The target was the bacterial alkylphosphonate utilization protein PhnA: MLRAFFYNGAHFPSQQDPIMSNTDDNDTRTVRDSNGNPLANGDSVQLIKDLKVKGTSVTLKRGTIAKNIRLTDDDEEIECNVEKVKGLVLKTAFLKKV

The starting binder was an antibody Fv, made of a VH and a VL chain: VH: EVQLVQSGAEVKKPGSSVKVSCKASGYTFKSYAISWVRQAPGQGLEWMGVIPLALDLINYAQKFQGRVTITADESTSTAYMELSSLRSEDTAVYYCARLRIVDTKHGPYWGQGTLVTVSS VL: NFMLTQPHSVSESPGKTVTISCTRSSGSIGDNDVQWYQQRPGSAPTTVIYEDSNRSSGVPDRFSGSIDSSSNSASLTISGLKTEDEADYYCQSYDDSAGVFVFGGGTKLTVL

In silico complex, binder last:
């Protein structure tokens, strides 16, 4: 487990405390739904449009709920389960938090 | 980094079967579909079928229905395409391609291809 | 099922602009996403355009994709042609009702 290293001994004069990141320069990565609402692991989302499954005749209908989402390294997508479909990755632009 | 590494070239006799593998790495295997496409010498791209790994919906082109079987092994992140009752016209380069099963910001990613030669 | 028709070949001089058409025979071109693949001789295809107009990572912005509903076609436009653009180009879409992928016949681009 990577431990985040905060600048120890820093008090909360917020102007003096450096913003700690334990990785790299991607400092504004918040995953947001189509309305701009923040998403977190375990949230529920709803499809805001029909999504066609490529190479099949299946469509995931608008209004379908996906529960217990999982954030990925990509802030424009989430991983979720929809009915019998496990590990489906969906664009957040097509989702709203419920 | 995304990689699709296919099994090596094969020489087959008419009437036999071939099974081509496509080992995926660098991404979450089950979150994508694997499509199979072939290309006969000097010809265009011809779709054979798709396995959307998150769905229980394997789908085949009508031309290959009954001769093609597409499978996947999640534990090895490997997809397979088996083509039976081979004929000389099945001589082609066989490609696997990874794609999202629904809309995404990433286009299909192609394997390097596997030459299958069917000759007596 | 529908067909996607491409010209067999196109040619143009370096620095110029070429457009490769992809015409859908029935139903609307706008119903399903269109991809464009580049295949250089002896190589696997690579995706240059996906979802009608999005460039794949690393593809120069002189490549663009578009949809024209009036002619029921998709187009790949390559401006500022370079000799390295010489390749076969394929369009591809989906037929939702049949659950299949549909490829165009391919276009050989010659840069002279």
């Amino acid at each position: 487990m990577l431990r985040a290293f905060f600048y120890n001994g820093a008090h909360f004069p917020s102007q003096q405390d450096p913003i700690m990141s334990n990785t790299d320069d991607n400092d504004t990565r918040t995953v947001r739904d189509s309305n701009g609402n923040p998403l977190a692991n375990g949230d529920s989302v709803q499809l805001i449009k029909d999504l066609k499954v490529k190479g099949t005749s299946v469509t995931l209908k608008r209004g379908t709920i996906a529960k217990n989402i999982r954030l990925t390294d990509d802030d424009e997508e989430i991983e979720c389960n929809v009915e019998k479909v496990k590990g489906l990755v969906l664009k957040t632009a097509f989702l709203k938090k419920v | 980094e995304v990689q699709l590494v296919q099994s090596g070239a094969e020489v087959k006799k008419p009437g036999s079967s071939v099974k081509v593998s496509c080992k995926a790495s660098g991404y979450t295997f089950k979150s994508y579909a694997i499509s199979w496409v072939r290309q006969a010498p000097g010809q265009g791209l011809e779709w054979m079928g798709v396995i959307p790994l998150a769905l229980d919906l394997i789908n085949y082109a009508q031309k290959f229905q009954g001769r093609v079987t597409i499978t996947a092994d999640e534990s090895t992140s490997t997809a397979y395409m088996e083509l039976s009752s081979l004929r000389s016209e099945d001589t082609a380069v066989y490609y696997c391609a990874r794609l999202r099963i629904v809309d995404t910001k990433h286009g299909p990613y192609w394997g390097q291809g596997t030459l299958v030669t069917v000759s007596s | 099922n529908f067909m996607l028709t491409q010209p067999h070949s196109v040619s143009e001089s370096p620095g110029k602009t070429v457009t490769i058409s992809c015409t859908r025979s029935s139903g609307s071109i706008g119903d399903n996403d269109v991809q464009w693949y580049q295949q250089r001789p002896g190589s696997a295809p690579t995706t240059v355009i996906y979802e009608d107009s999005n460039r794949s990572s690393g593809v120069p912005d002189r490549f663009s994709g578009s949809i024209d509903s009036s002619s029921n076609s998709a187009s790949l436009t390559i401006s500022g042609l370079k000799t390295e653009d010489e390749a076969d180009y394929y369009c591809q879409s989906y037929d939702d009702s049949a659950g299949v992928f549909v490829f165009g016949g391919g276009t050989k681009l010659t840069v002279l």

The site on PhnA combined a loop running from L51 to G55, hydrophobic residues including V53, V85, L88, L90 and F94, and an acidic patch of D74, E76 and E77. CDR-H3 reached all of these regions, while acidic VL residues faced the target lysines K52, K54 and K91.

All structures and all shifts in binding described here came from prediction, not experiment. Each variant was built on the best design so far, called the template, and compared with it. Binder positions are marked VH or VL and numbered sequentially along each chain.

## Variant 1: VL V100N

VL V100N, in CDR-L3, was predicted to be helpful and gave the new template. The valine had only grazed target G55, and the asparagine made no lasting contact with PhnA. The binder shifted on the target, but the local contacts did not explain the gain.

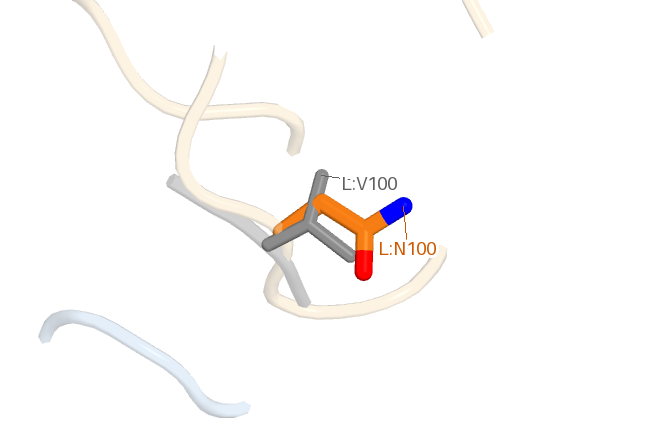
VL V100N, with the old side chain gray and the new one orange; target residues, blue in close-ups, are too distant to appear here. Here and below, any dashes link polar atoms that lie close in one sampled model; a bond that most other predictions lack is treated as absent in the text.

## Variant 2: VH I101L

VH I101L was predicted to be harmless but no improvement, so the template stayed. Both CDR-H3 residues lay against target V53 and formed a main-chain hydrogen bond with target K54, although the pose moved and leucine lost the contact with target L88. A backbone bond can survive a swap between similar side chains, which may explain the tolerance.

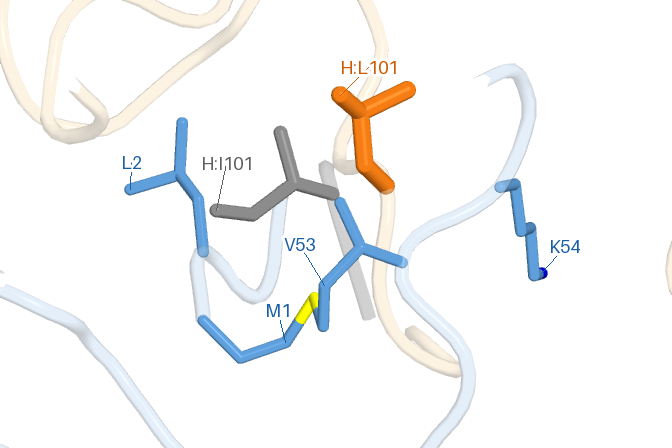
VH I101L, with the old binder laid onto the new pose, near target M1, L2, V53 and K54.

## Variant 3: VH D103E and K105P

Together, VH D103E and K105P came out behind in the prediction and were set aside. In the template, VH D103 formed a salt bridge with target K54 and rested on F94, while VH K105 paired with target D74 and E76. The variant could not be placed reliably on PhnA, and this pair alone could not show which change was responsible.

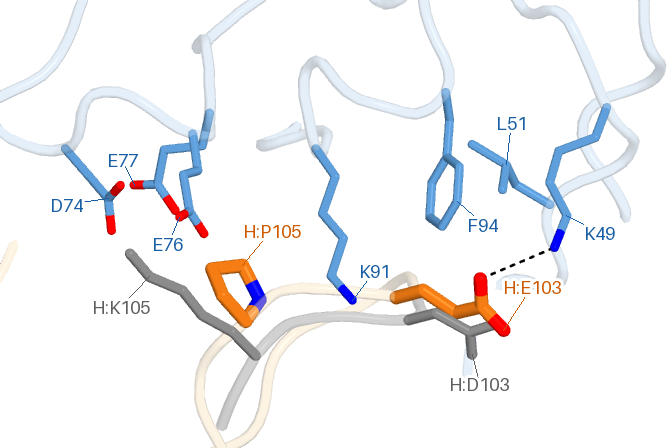
VH D103E and K105P, with target K49, D74, E76, E77, K91 and F94.

## Variant 4: VH D103E

With VH D103E alone, the Fv was predicted to bind better, and it became the template. Glutamate kept the packing against target F94 but made its salt bridge with target K49 instead of K54. Its extra methylene probably brought that lysine within reach. The result also cast suspicion on the proline in the previous variant.

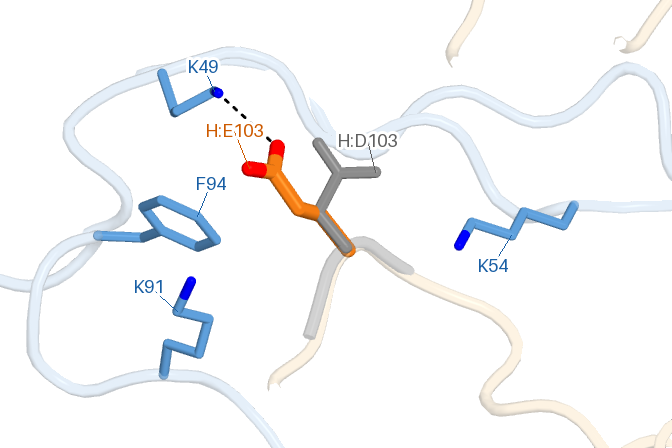
VH D103E among target K49, K54, K91 and F94.

## Variant 5: VL N32Y

VL N32Y made a poorer predicted binder and was dropped. Where the CDR-L1 asparagine had merely brushed target K52, tyrosine packed against it and added a hydrogen bond. However, the pose shifted, VL D31 lost its backbone hydrogen bond to that lysine, and VL D96 stopped packing on it. The bulky ring seems to have gained its contacts at its neighbours' expense.

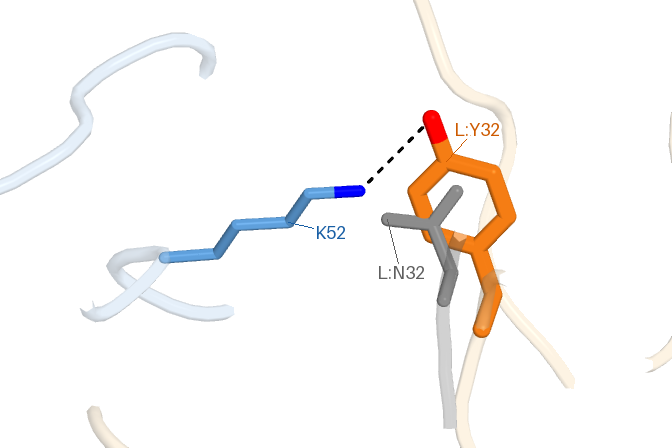
VL N32Y beside target K52.

## Variant 6: VH V102L

VH V102L was predicted to be harmful, so valine remained. Valine sat against target V53 and L88; leucine reached target L51, V53, L60 and L90 but left L88, and VH L99 came away from target K54. Touching more hydrophobic residues did not help, perhaps because the longer side chain disturbed the seating of CDR-H3.

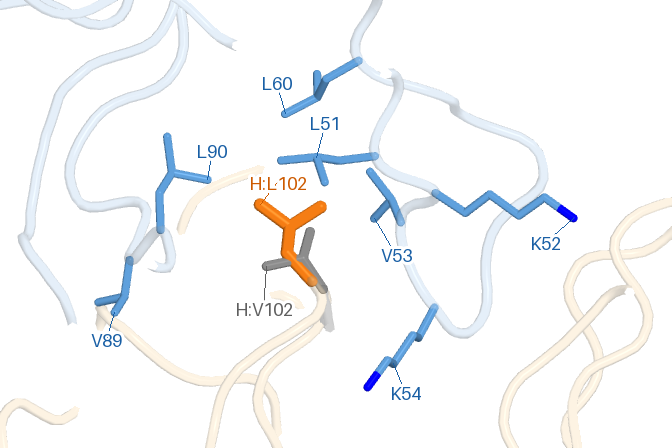
VH V102L, with target L51, V53, K54, L60 and L90.

## Variant 7: VH A54S and T104S

The pairing of VH A54S and T104S came out ahead in the prediction, and both entered the template. In CDR-H2, a glancing contact between alanine and target K86 became a backbone-to-backbone hydrogen bond with serine. At VH 104, threonine had skimmed target E77 and K91, and serine skimmed only K91. The new bond was a plausible source of the gain, but neither change was tested alone.

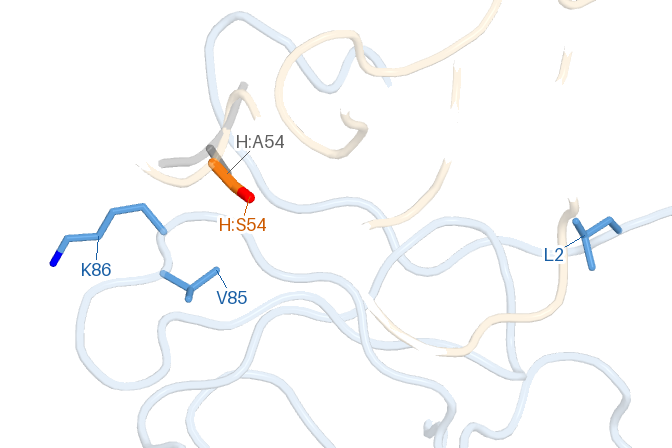
VH A54S near target L2, V85 and K86.

## Variant 8: VL D96I

The VL D96I variant was predicted to bind worse and was not kept. Aspartate had both packed against target K52 and formed a salt bridge with it. Isoleucine preserved the packing and added target S57, but apparently this could not make up for the missing charge pair.

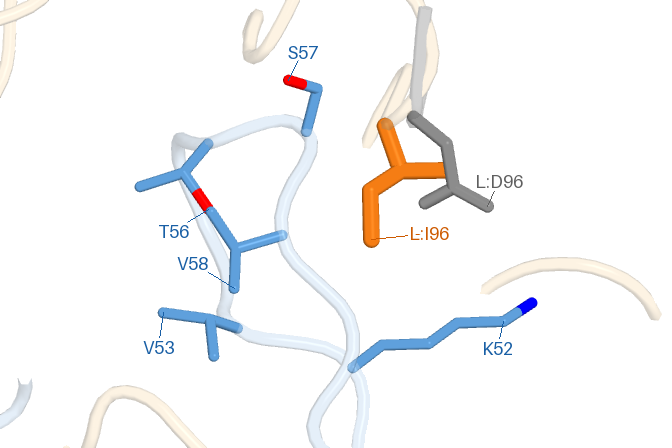
VL D96I, with target K52, V53, T56, S57 and V58.

## Variant 9: VH V50Y, S54W, R100W and E103Y

Combining VH V50Y, S54W, R100W and E103Y gave a far poorer predicted binder, leaving the template unchanged. The old residues had supplied, respectively, a faint touch on target G55, the backbone bond to K86, and salt bridges to E77 and K49. No trustworthy pose emerged for the variant. Aromatic crowding and lost charges were both possible causes, and no single change could be blamed.

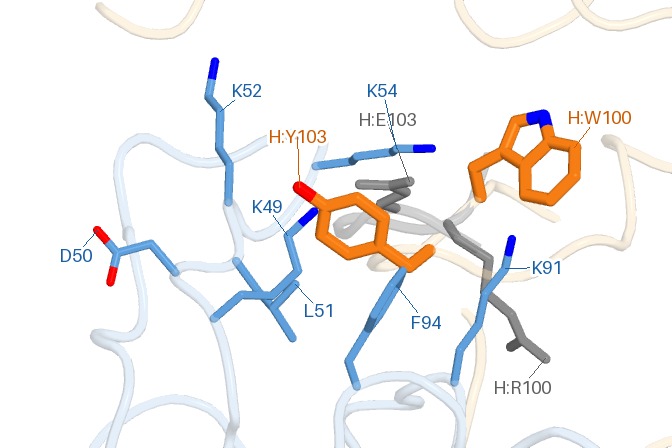
VH E103Y and R100W, with target K49, L51, K52, K54, K91 and F94.

## Variant 10: VH K30I

VH K30I came out level in the prediction and was not adopted. The CDR-H1 lysine had no stable contact with PhnA, and isoleucine only just reached target K86, so there seemed little to gain or lose.

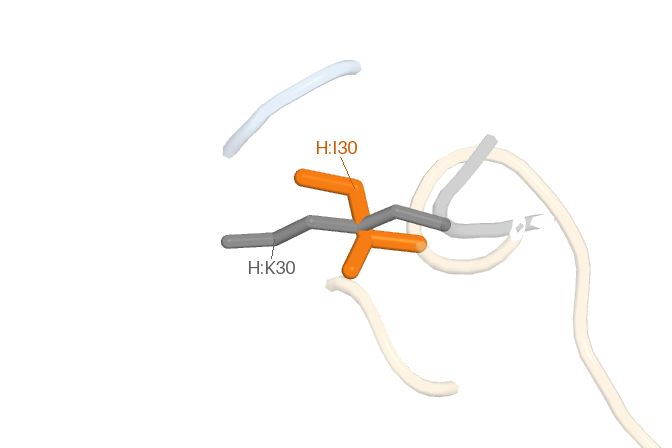
VH K30I, with no target residue near enough to be drawn.

## Variant 11: VH E103Y and VL F101I

VH E103Y with VL F101I was predicted to be very harmful, and both were discarded. Tyrosine lay against target K91 and F94 but gave up the salt bridge to K49. In CDR-L3, isoleucine hardly met target G55, on which phenylalanine had packed. Elsewhere, packing was gained on target K86 and L90 and lost on K54 and E77. The missing charge, the missing VL ring or both may have caused the drop.

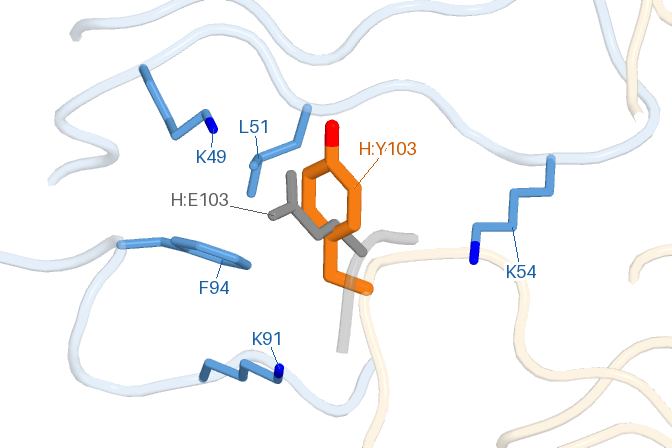
VH E103Y among target K49, L51, K54, K91 and F94.

## Variant 12: VH K30I, P52I, R100P and I101L

The Fv carrying VH K30I, P52I, R100P and I101L was a better predicted binder and became the template. VH I30 now packed on target K86 and G87, and VH I52 grazed target T56, where neither old residue had held a contact. Proline at VH 100 exchanged arginine's salt bridge to target E77 and packing on V89 for packing on K54. VH L101 kept the backbone bond to target K54 and the contact with L88, but not that with V53.

The effects spread: VH T28 and S31 gained hydrogen bonds to target E79 and G87, while VH L57, N59 and L99 lost contacts along target K54 to T56. Since K30I and I101L had each been neutral alone, the gain probably required P52I, R100P or cooperation within the set.

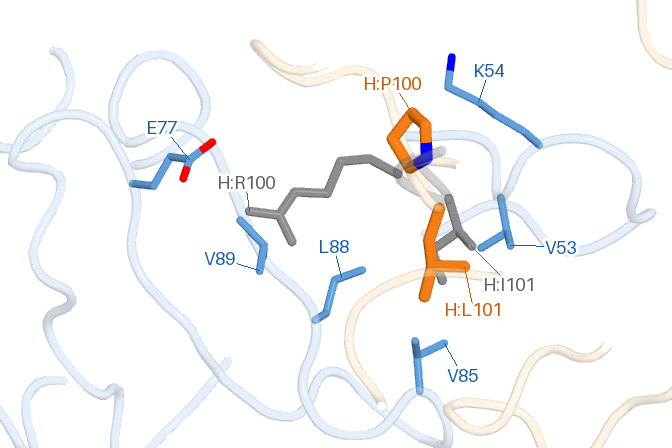
VH I101L and R100P, with target V53, K54, E77, V85, L88 and V89.

## Variant 13: VH K105P

On its own, VH K105P was predicted to be harmful, and lysine was retained. Proline rested against target E76 and K91 but could not replace the salt bridges to D74 and E76. VH H106 picked up a hydrogen bond to target D74, while VH L55 lost target V85. The acidic patch appeared to favor a positive partner, consistent with variant 3.

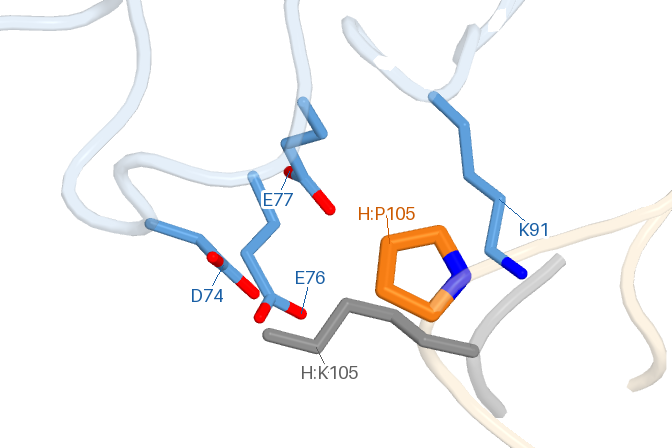
VH K105P beside target D74, E76, E77 and K91.

## Variant 14: VH T28I, S31R, L55W and S104I

VH T28I, S31R, L55W and S104I together fell far behind in the prediction and were rejected. Isoleucine at VH 28 lost the hydrogen bond to target E79, while arginine at VH 31 traded the bond to target G87 for a salt bridge with E79 and packing on V89. Tryptophan extended from target V85 to V53 and V58, and isoleucine at VH 104 pressed more closely on target K91.

The pose moved, however, breaking the salt bridge from VL E51 to target K54 and removing packing by VH K105 and VL Y94. The added bulk may have displaced the Fv, though the individual effects could not be separated.

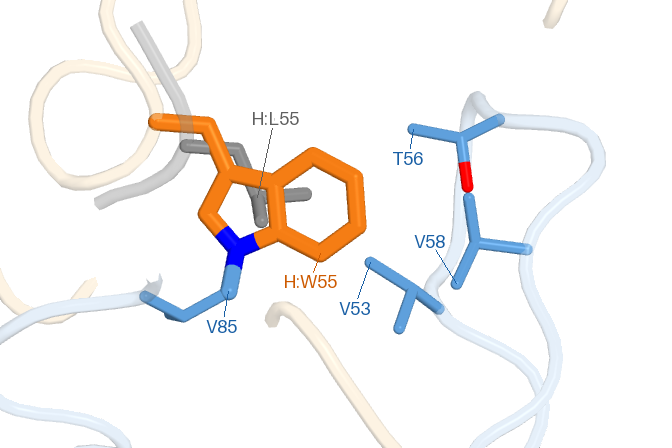
VH L55W, with the old binder laid onto the new pose, near target V53, T56, V58 and V85.

## Variant 15: VH H106Y

Predicted binding was about the same with VH H106Y, so the template kept histidine. A hydrogen bond to target E77 gave way to one with D74, apparently an even trade within the acidic patch.

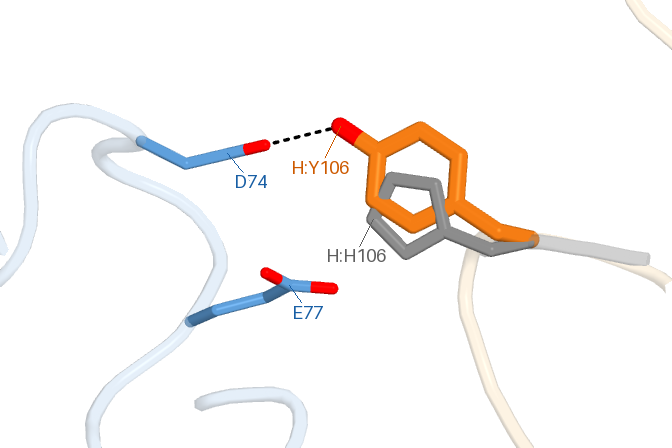
VH H106Y, with the old binder laid onto the new pose, beside target D74 and E77.

## Variant 16: VL D31W

VL D31W was predicted to be harmless, without benefit, and was not carried forward. The aspartate's backbone had hydrogen-bonded to target K52, whereas tryptophan only brushed that lysine. This suggested that the bond was dispensable here.

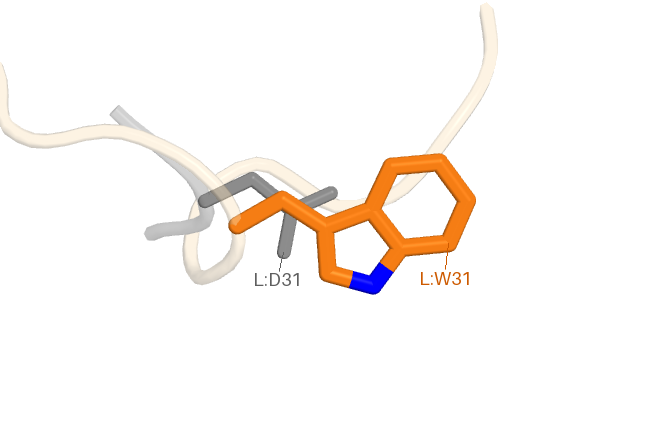
VL D31W, with no target residue close enough to be shown.

## What the predictions favored

The best design overall was variant 12, predicted to bind far better than the start, with a confidently modelled interface. It carried VH K30I, P52I, A54S, R100P, I101L, D103E and T104S, plus VL V100N.

Its sequence was: VH: EVQLVQSGAEVKKPGSSVKVSCKASGYTFISYAISWVRQAPGQGLEWMGVIILSLDLINYAQKFQGRVTITADESTSTAYMELSSLRSEDTAVYYCARLPLVESKHGPYWGQGTLVTVSS VL: NFMLTQPHSVSESPGKTVTISCTRSSGSIGDNDVQWYQQRPGSAPTTVIYEDSNRSSGVPDRFSGSIDSSSNSASLTISGLKTEDEADYYCQSYDDSAGNFVFGGGTKLTVL

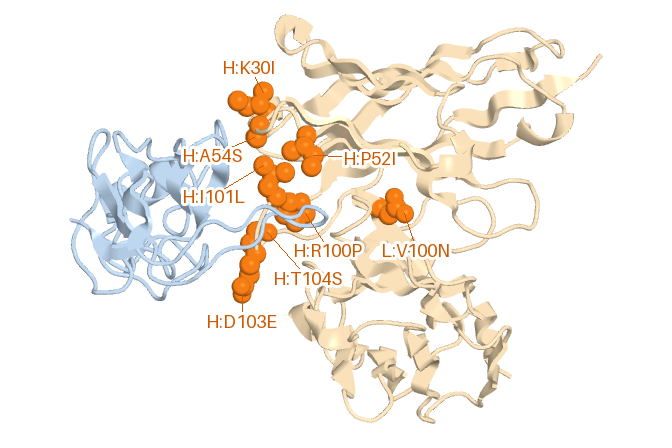
The final complex, with PhnA pale blue, the Fv pale orange and the side chains that differ from the start as orange spheres.

The predictions favored a CDR-H3 with modestly sized hydrophobic residues followed by charged ones. That meant leucine or isoleucine at VH 101, its backbone bonded to target K54, and valine rather than leucine at VH 102, against target L51, V53 and L88. Single changes supported glutamate at VH 103 for target K49, lysine at VH 105 for target D74 and E76, and, in CDR-L3, aspartate at VL 96 for target K52.

In the final model, VL D33, E51 and Y94 also surrounded target K54, and the small polar residues VH T28, S31 and S54 bonded to target E79, G87 and K86, though none was tested singly. VH 106 and VL 31 tolerated larger aromatics without gain. The predictions disfavored removing the charges at VH 105 and VL 96, and probably VH 103, as well as placing tyrosine at VL 32 or adding several bulky side chains at once.